Scientist: The target is a Phd/YefM family antitoxin from a Marivivens type II toxin-antitoxin system: MHLDPLPQFKKVSLTTFRTRANAYVEWVDRMGTHVWITKHRRLVAGVVPFYQLRAMERLMGKDITDHERDIDAKRRRVMWAAYDHKIEMMMREQELRTRKK

The starting design is an 82-residue minibinder: SLRFTVTAELDGFRLRLPVIVDFVNGIVTVTVDGVSVSVDSGDEIIFRFRVTDPDFIVLIVVIVDPNGNVRIRTEIRRKPHQ

Co-folded model of the target and the binder:
């Protein structure tokens, strides 16, 4: 039997995150894992490493809609070329949705 | 240290593994069947361990809160179509 540890992550309230945001962001970057944020005991957001956000963007480009058969390669090249600028903004605006954790 | 035995069963799959949670010098260490992971204490921490199996997707989840309470869950399901 083979066990592999997966990245561990933390769950924190929005109030706690706001007070210690720098520490949590540094931890996420250093450990390569996640912080889950709750508001009123409900999971509302996550902080993820930057490289995982880029990976999610690639998956969403393939699986964003059930009708996504019509891939606009030109649009994708524009998105990829703008990585240094756009990804910081996308981390604020985009919720991470996974089919399972 | 806190010691638990994790058991789970589905469709002929059986799992029985020791779980140990240690709190030493502000560090939480979770050991599942000899495999250890350590994280600084002070927050609720979710540890995850994947058990490799050809027929099942198996995940052991150990949740340690800031007060030292431990919850353990096992998630097992059959892998979809071969």
């Amino acid at each position: 039997m083979h066990l592999d540890p997966l990245p561990q992550f933390k769950k924190v309230s929005l109030t706690t995150f706001r007070t210690r945001a720098n520490a949590y962001v540094e931890w996420v970057d250093r450990m390569g894992t996640h912080v889950w944020i709750t508001k009123h005991r409900r999971l509302v957001a996550g902080v993820v490493p930057f490289y995982q956000l880029r990976a999610m963007e690639r998956l969403m480009g393939k699986d964003i809609t059930d009708h996504e058969r019509d891939i606009d390669a030109k649009r994708r090249r524009v998105m990829w070329a703008a990585y240094d600028h756009k990804i910081e903004m996308m981390m604020r605006e985009q919720e991470l949705r996974t089919r399972k954790k | 240290s806190l010691r638990f035995t994790v058991t789970a069963e589905l469709d002929g799959f059986r799992l029985r593994l020791p779980v140990i949670v240690d709190f030493v010098n502000g560090i939480v260490t979770v050991t599942v069947d000899g495999v250890s992971v350590s994280v600084d204490s002070g927050d609720e921490i979710i540890f995850r361990f994947r058990v490799t199996d050809p027929d099942f997707i198996v995940l052991i989840v150990v949740i340690v809160d800031p007060n030292g309470n431990v919850r353990i869950r096992t998630e097992i399901r059959r892998k979809p179509h071969q």

Where do they meet?

Colleague: Mainly along the target's N-terminal stretch. Binder residues 44 to 52 pair with it through backbone hydrogen bonds, while hydrophobic side chains cover target Met1, Leu3, Pro5 and Phe9. These structures and all binding effects come from computation, not measurement. Each variant is compared with its parent, the best design so far.

Scientist: Which direction does affinity move with Thr52Ala in the binder?

Colleague: Upward, by prediction, so this becomes the parent. The loop residue loses its backbone hydrogen bond to target His2, and the binder shifts, bringing Phe13 onto target Met1 and Leu15 onto target Leu3. That repacking may outweigh the contacts given up.

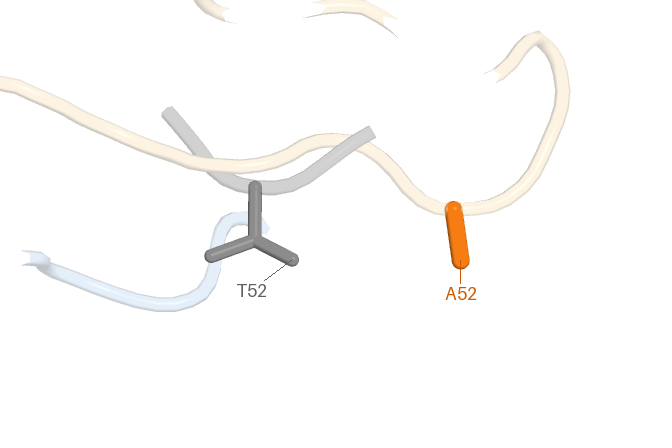
Thr52Ala, with the old side chain gray and the new orange; target residues, blue in close-ups, are too distant to appear here. These views use one predicted model apiece and draw its polar contacts as dashes; some don't hold up in repeat predictions, and the text doesn't count them.

Scientist: What's the binding verdict on Leu15Gly + Phe49Gly + Glu75Gln?

Colleague: Very unfavorable: much weaker predicted binding, with no reliable placement. Leu15 covers target Met1 and Leu3, and Phe49 covers target Leu3 and Pro5, whereas Glu75 is peripheral. The glycines probably strip that cover and loosen the strands, though no substitution is isolated.

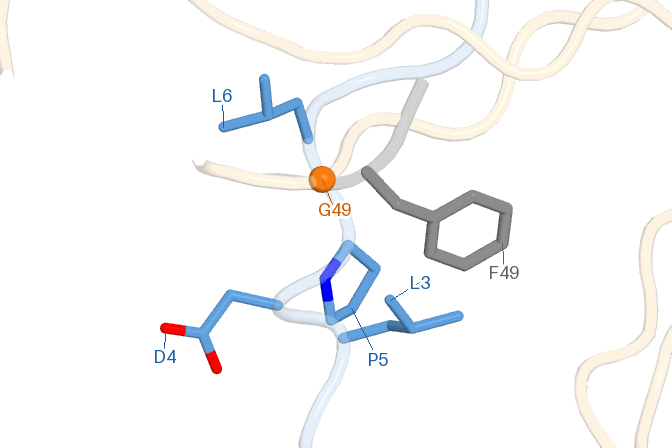
Phe49Gly beside target Leu3, Asp4, Pro5 and Leu6.

Scientist: Where does Ile45Ala stand relative to the parent?

Colleague: Far behind in predicted binding, and no convincing complex forms. Ile45 rests against target Lys10 from the pairing strand, and alanine is probably too short to supply that packing.

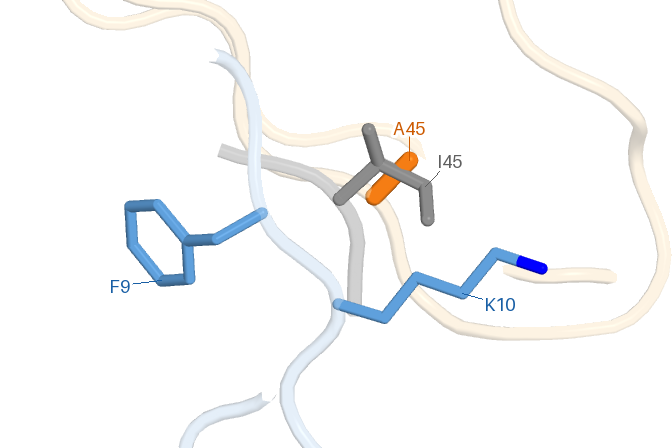
Ile45Ala beside target Phe9 and Lys10.

Scientist: Which way does affinity go with Ile46Phe + Arg48Asn + Phe49His?

Colleague: Sharply downward in the prediction, leaving the binding mode uncertain. In the parent, Ile46 meets target Phe9 and Trp36, Arg48 lies along target Leu6 and Phe9, and Phe49 covers target Leu3 and Pro5. The two polar replacements may weaken that packing, but the effects cannot be separated.

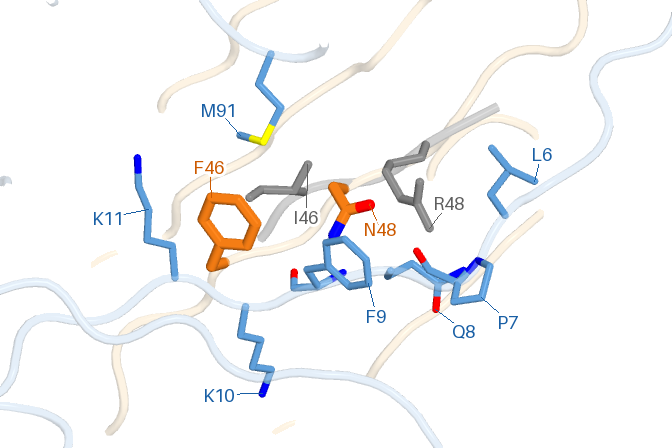
Ile46Phe and Arg48Asn along target Leu6 through Lys11.

Scientist: What's the verdict on Leu17Glu + Val35Leu + Arg50Ile?

Colleague: Strongly unfavorable for modelled binding, with no dependable pose. Leu17 normally touches target Leu3, Val35 meets target Pro5 and Gln8, and Arg50 lies against target Leu6. A charge in the hydrophobic patch is one plausible cause among these changes.

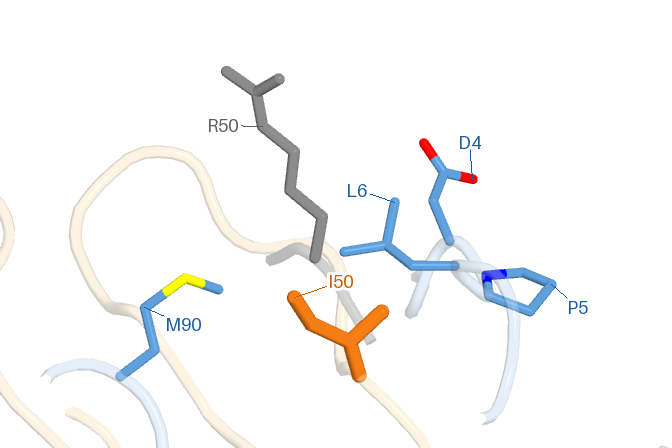
Arg50Ile near target Asp4, Pro5 and Leu6.

Scientist: Where does Glu75Arg stand?

Colleague: Level with the parent in predicted binding, so it is not kept. Glutamate only grazes target Arg92, and arginine finds no lasting partner, suggesting that charge matters little here.

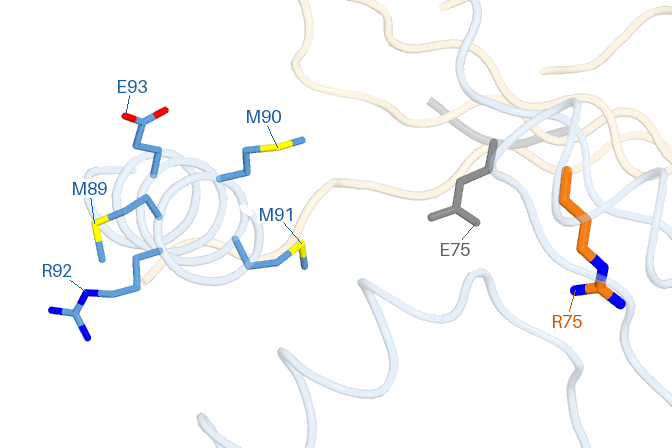
Glu75Arg with target Met89 through Glu93.

Scientist: Which direction does affinity take with Arg50Asp?

Colleague: Steeply downward, as computed, and the binder has no clear placement. Arg50 pairs its backbone with target Asp4 and leans on target Leu6. Aspartate offers less packing surface and probably repels that nearby acid.

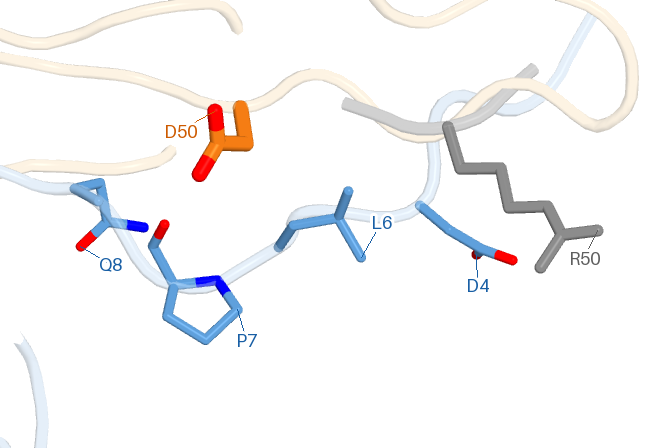
Arg50Asp near target Asp4 and Leu6.

Scientist: What's the verdict on Asp33Glu + Ile45Val + Leu59Met?

Colleague: Indifferent: no real predicted change, and the parent stays. Glu33 reaches target Leu3 more fully, although Leu15 loses it, and position 59 remains off the interface. Val45 preserves the packing against target Lys10, suggesting that a branched side chain suffices where alanine does not.

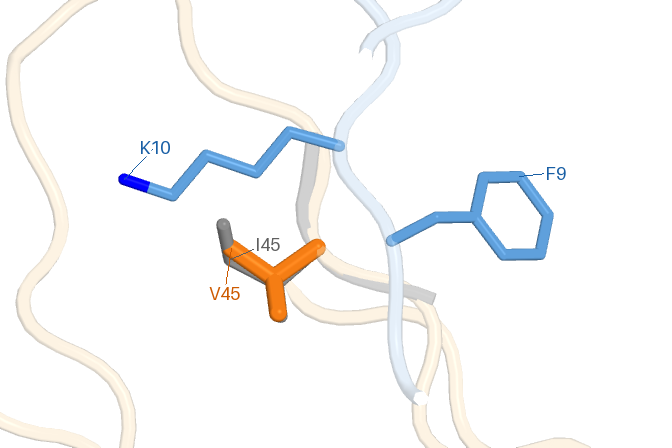
Ile45Val beside target Phe9 and Lys10.

Scientist: How does Ser38Leu compare with the parent?

Colleague: It falls behind in predicted binding. Both residues hydrogen-bond to target Lys10 through their backbone. The binder shifts, but the contacts do not explain the loss.

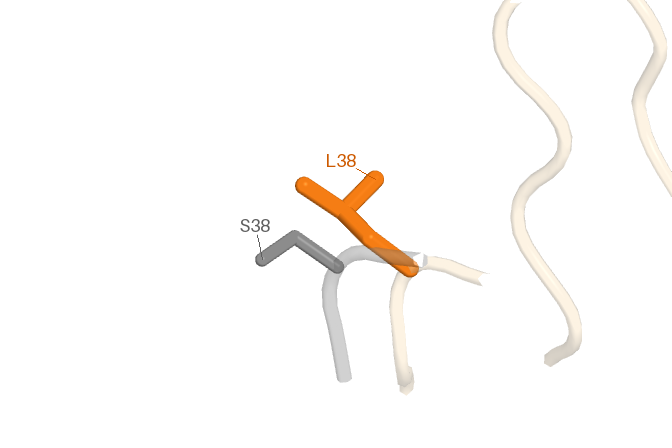
Ser38Leu, with no target residue near enough to draw.

Scientist: Where does affinity move with Asp40Pro + Phe47Ile + Arg73Ala?

Colleague: Far downward, by prediction, with no trustworthy pose. The parent's Asp40 forms a salt bridge with target Arg20, and Phe47 touches target Gln8. Losing the bridge, shrinking that side chain or putting proline in a strand could each outweigh any relief from removing Arg73's positive charge near target Lys11.

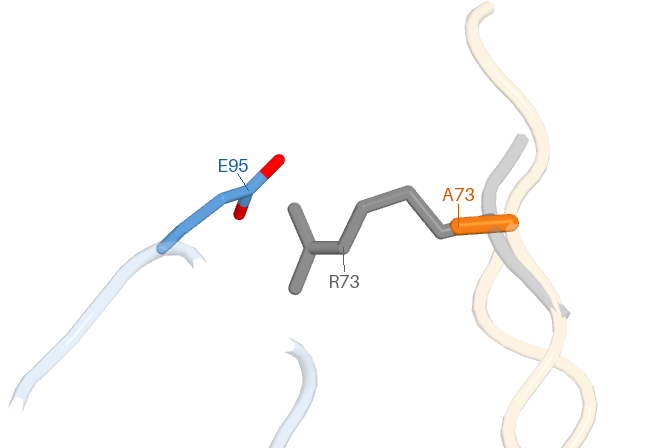
Arg73Ala with target Glu95.

Scientist: What's the verdict on Ile46Phe + Ala52Thr + Asn69Arg?

Colleague: Favorable: stronger predicted binding, and all three carry forward. Phe46 keeps the backbone bond to target Phe9 and the packing against target Phe9 and Trp36, and adds target Lys11. Thr52 regains its bond to target His2, the earlier repacking reverses, and Arg69 makes no lasting contact. An aromatic ring plausibly suits this aromatic patch, though it cannot take sole credit.

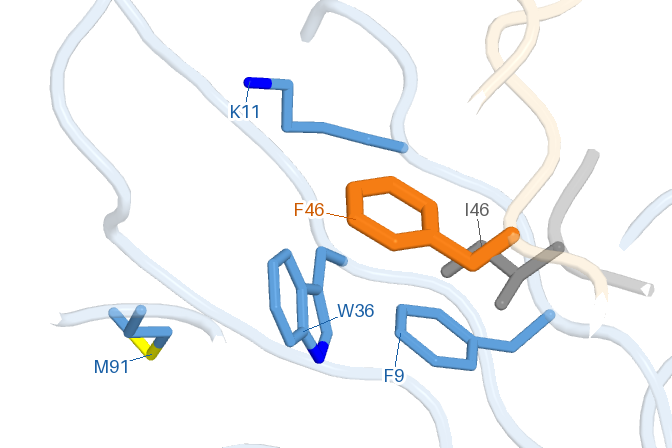
Ile46Phe among target Phe9, Lys11 and Trp36.

Scientist: Where does Val39Ser + Glu44Pro + Phe46Tyr stand against this parent?

Colleague: Far behind, as modelled. Ser39 trades packing for a hydrogen bond to target Gln8, and Tyr46 loses target Trp36. Pro44, lacking both an amide hydrogen and a charge, forfeits the backbone bond and salt bridge to target Lys11, which may be the largest cost.

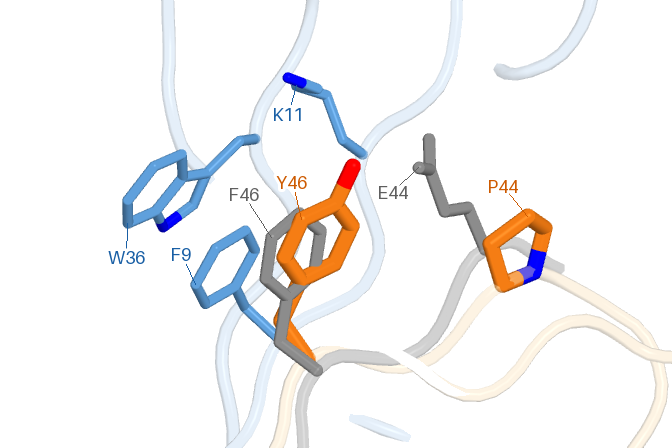
Phe46Tyr and Glu44Pro beside target Phe9, Lys11 and Trp36.

Scientist: Which way does affinity move with Arg73Lys?

Colleague: Nowhere much; predicted affinity stays put, as does the parent. Arginine merely brushes target Gln94 through Leu96, and lysine holds no contact, so there seems little to lose.

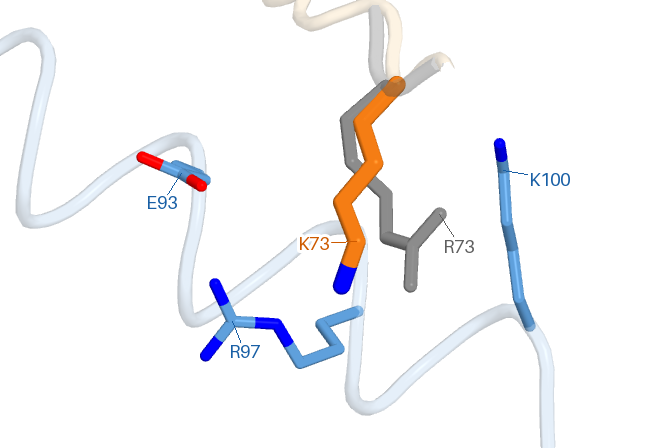
Arg73Lys with target Glu93, Arg97 and Lys100.

Scientist: What's the verdict on Val39Asp?

Colleague: Favorable: binding is predicted to strengthen, making this the parent. Valine simply rests against target Gln8, whereas aspartate hydrogen-bonds to it and forms a salt bridge with target Lys10. Binder Ser38 and Ile45 also pick up target Gln8 as Val37 releases it. An acid appears to suit this polar, positive patch.

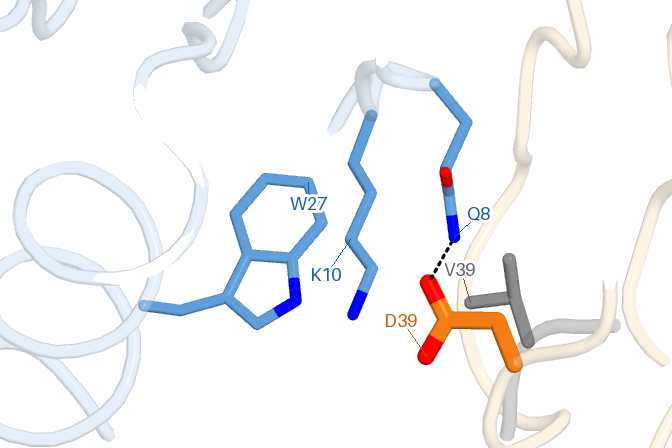
Val39Asp near target Gln8, Lys10 and Trp27.

Scientist: Where does Glu75Leu stand?

Colleague: About level in the prediction, and it is not adopted. Neither side chain holds on to the target. Elsewhere, Arg48 gains a salt bridge with target Asp84 and Leu17 loses target Leu3, with no evident net effect.

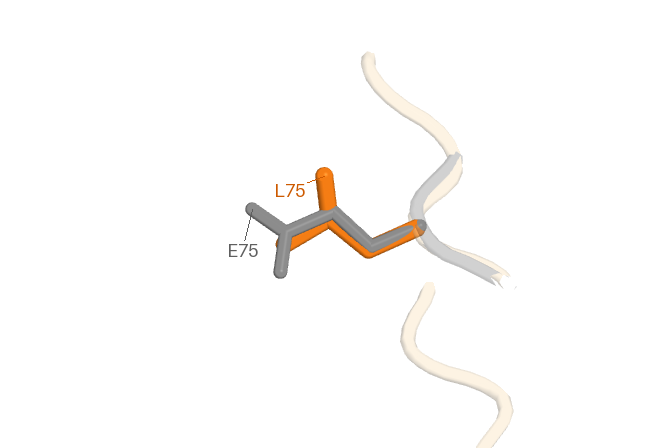
Glu75Leu, with no target residue within drawing distance.

Scientist: Which direction does affinity move with Leu15Trp + Phe46Thr + Arg73Phe?

Colleague: Downward, by prediction. Trp15 only skims target Met1, which leucine covers, and Thr46 retains target Phe9 but loses target Trp36. Position 73 hardly engages either way. Poorer packing at both ends of the site is a likely explanation.

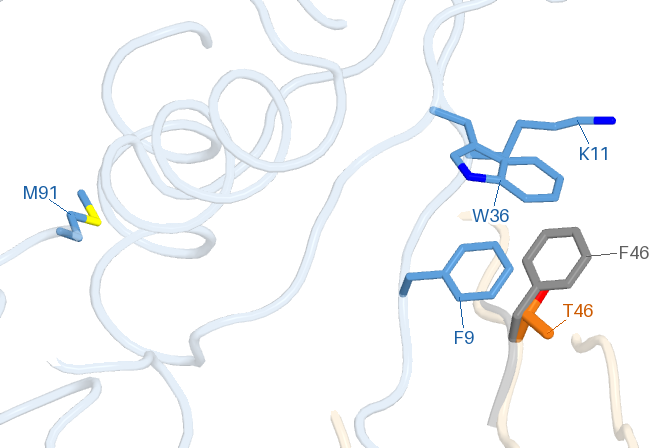
Phe46Thr beside target Phe9, Lys11 and Trp36.

Scientist: Which design comes out best overall?

Colleague: The one carrying Val39Asp + Ile46Phe + Asn69Arg, with position 52 back to threonine. It is predicted to bind far better than the start: SLRFTVTAELDGFRLRLPVIVDFVNGIVTVTVDGVSVSDDSGDEIFFRFRVTDPDFIVLIVVIVDPNGRVRIRTEIRRKPHQ

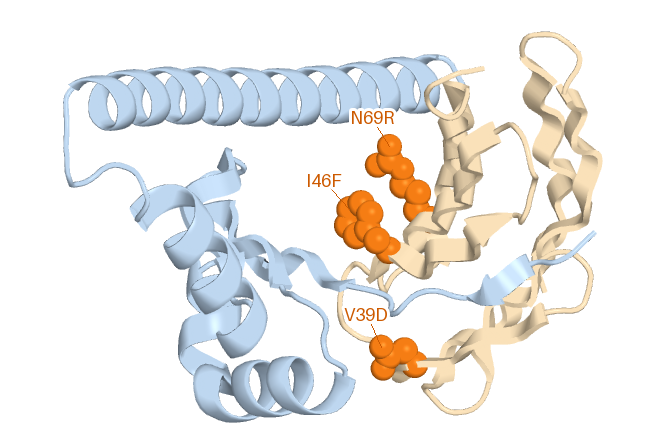
The final complex, with the target pale blue, the binder pale orange and side chains differing from the start as orange spheres.

Scientist: What does this target want from a binder?

Colleague: The predictions favor backbone pairing from binder positions 44, 46, 48, 50 and, less critically, 52. Around it, they favor hydrophobic cover for target Met1, Leu3 and Pro5, supplied by residues such as Leu15, Leu17 and Phe49. Position 45 suits a branched hydrophobic residue, and Arg48 and Arg50 offer long side chains to target Leu6. Phenylalanine at 46 fits target Phe9 and Trp36, although that evidence comes only from combined substitutions. Acids at 39, 43 and 44 complement target Lys10 and Lys11, with the clearest support for Asp39.

The predictions disfavor alanine at 45, aspartate at 50 and leucine at 38. Less certainly, they argue against glycine or proline at the interface and polar replacements in the hydrophobic cover. Substitutions at binder positions 73 and 75 appear to offer little.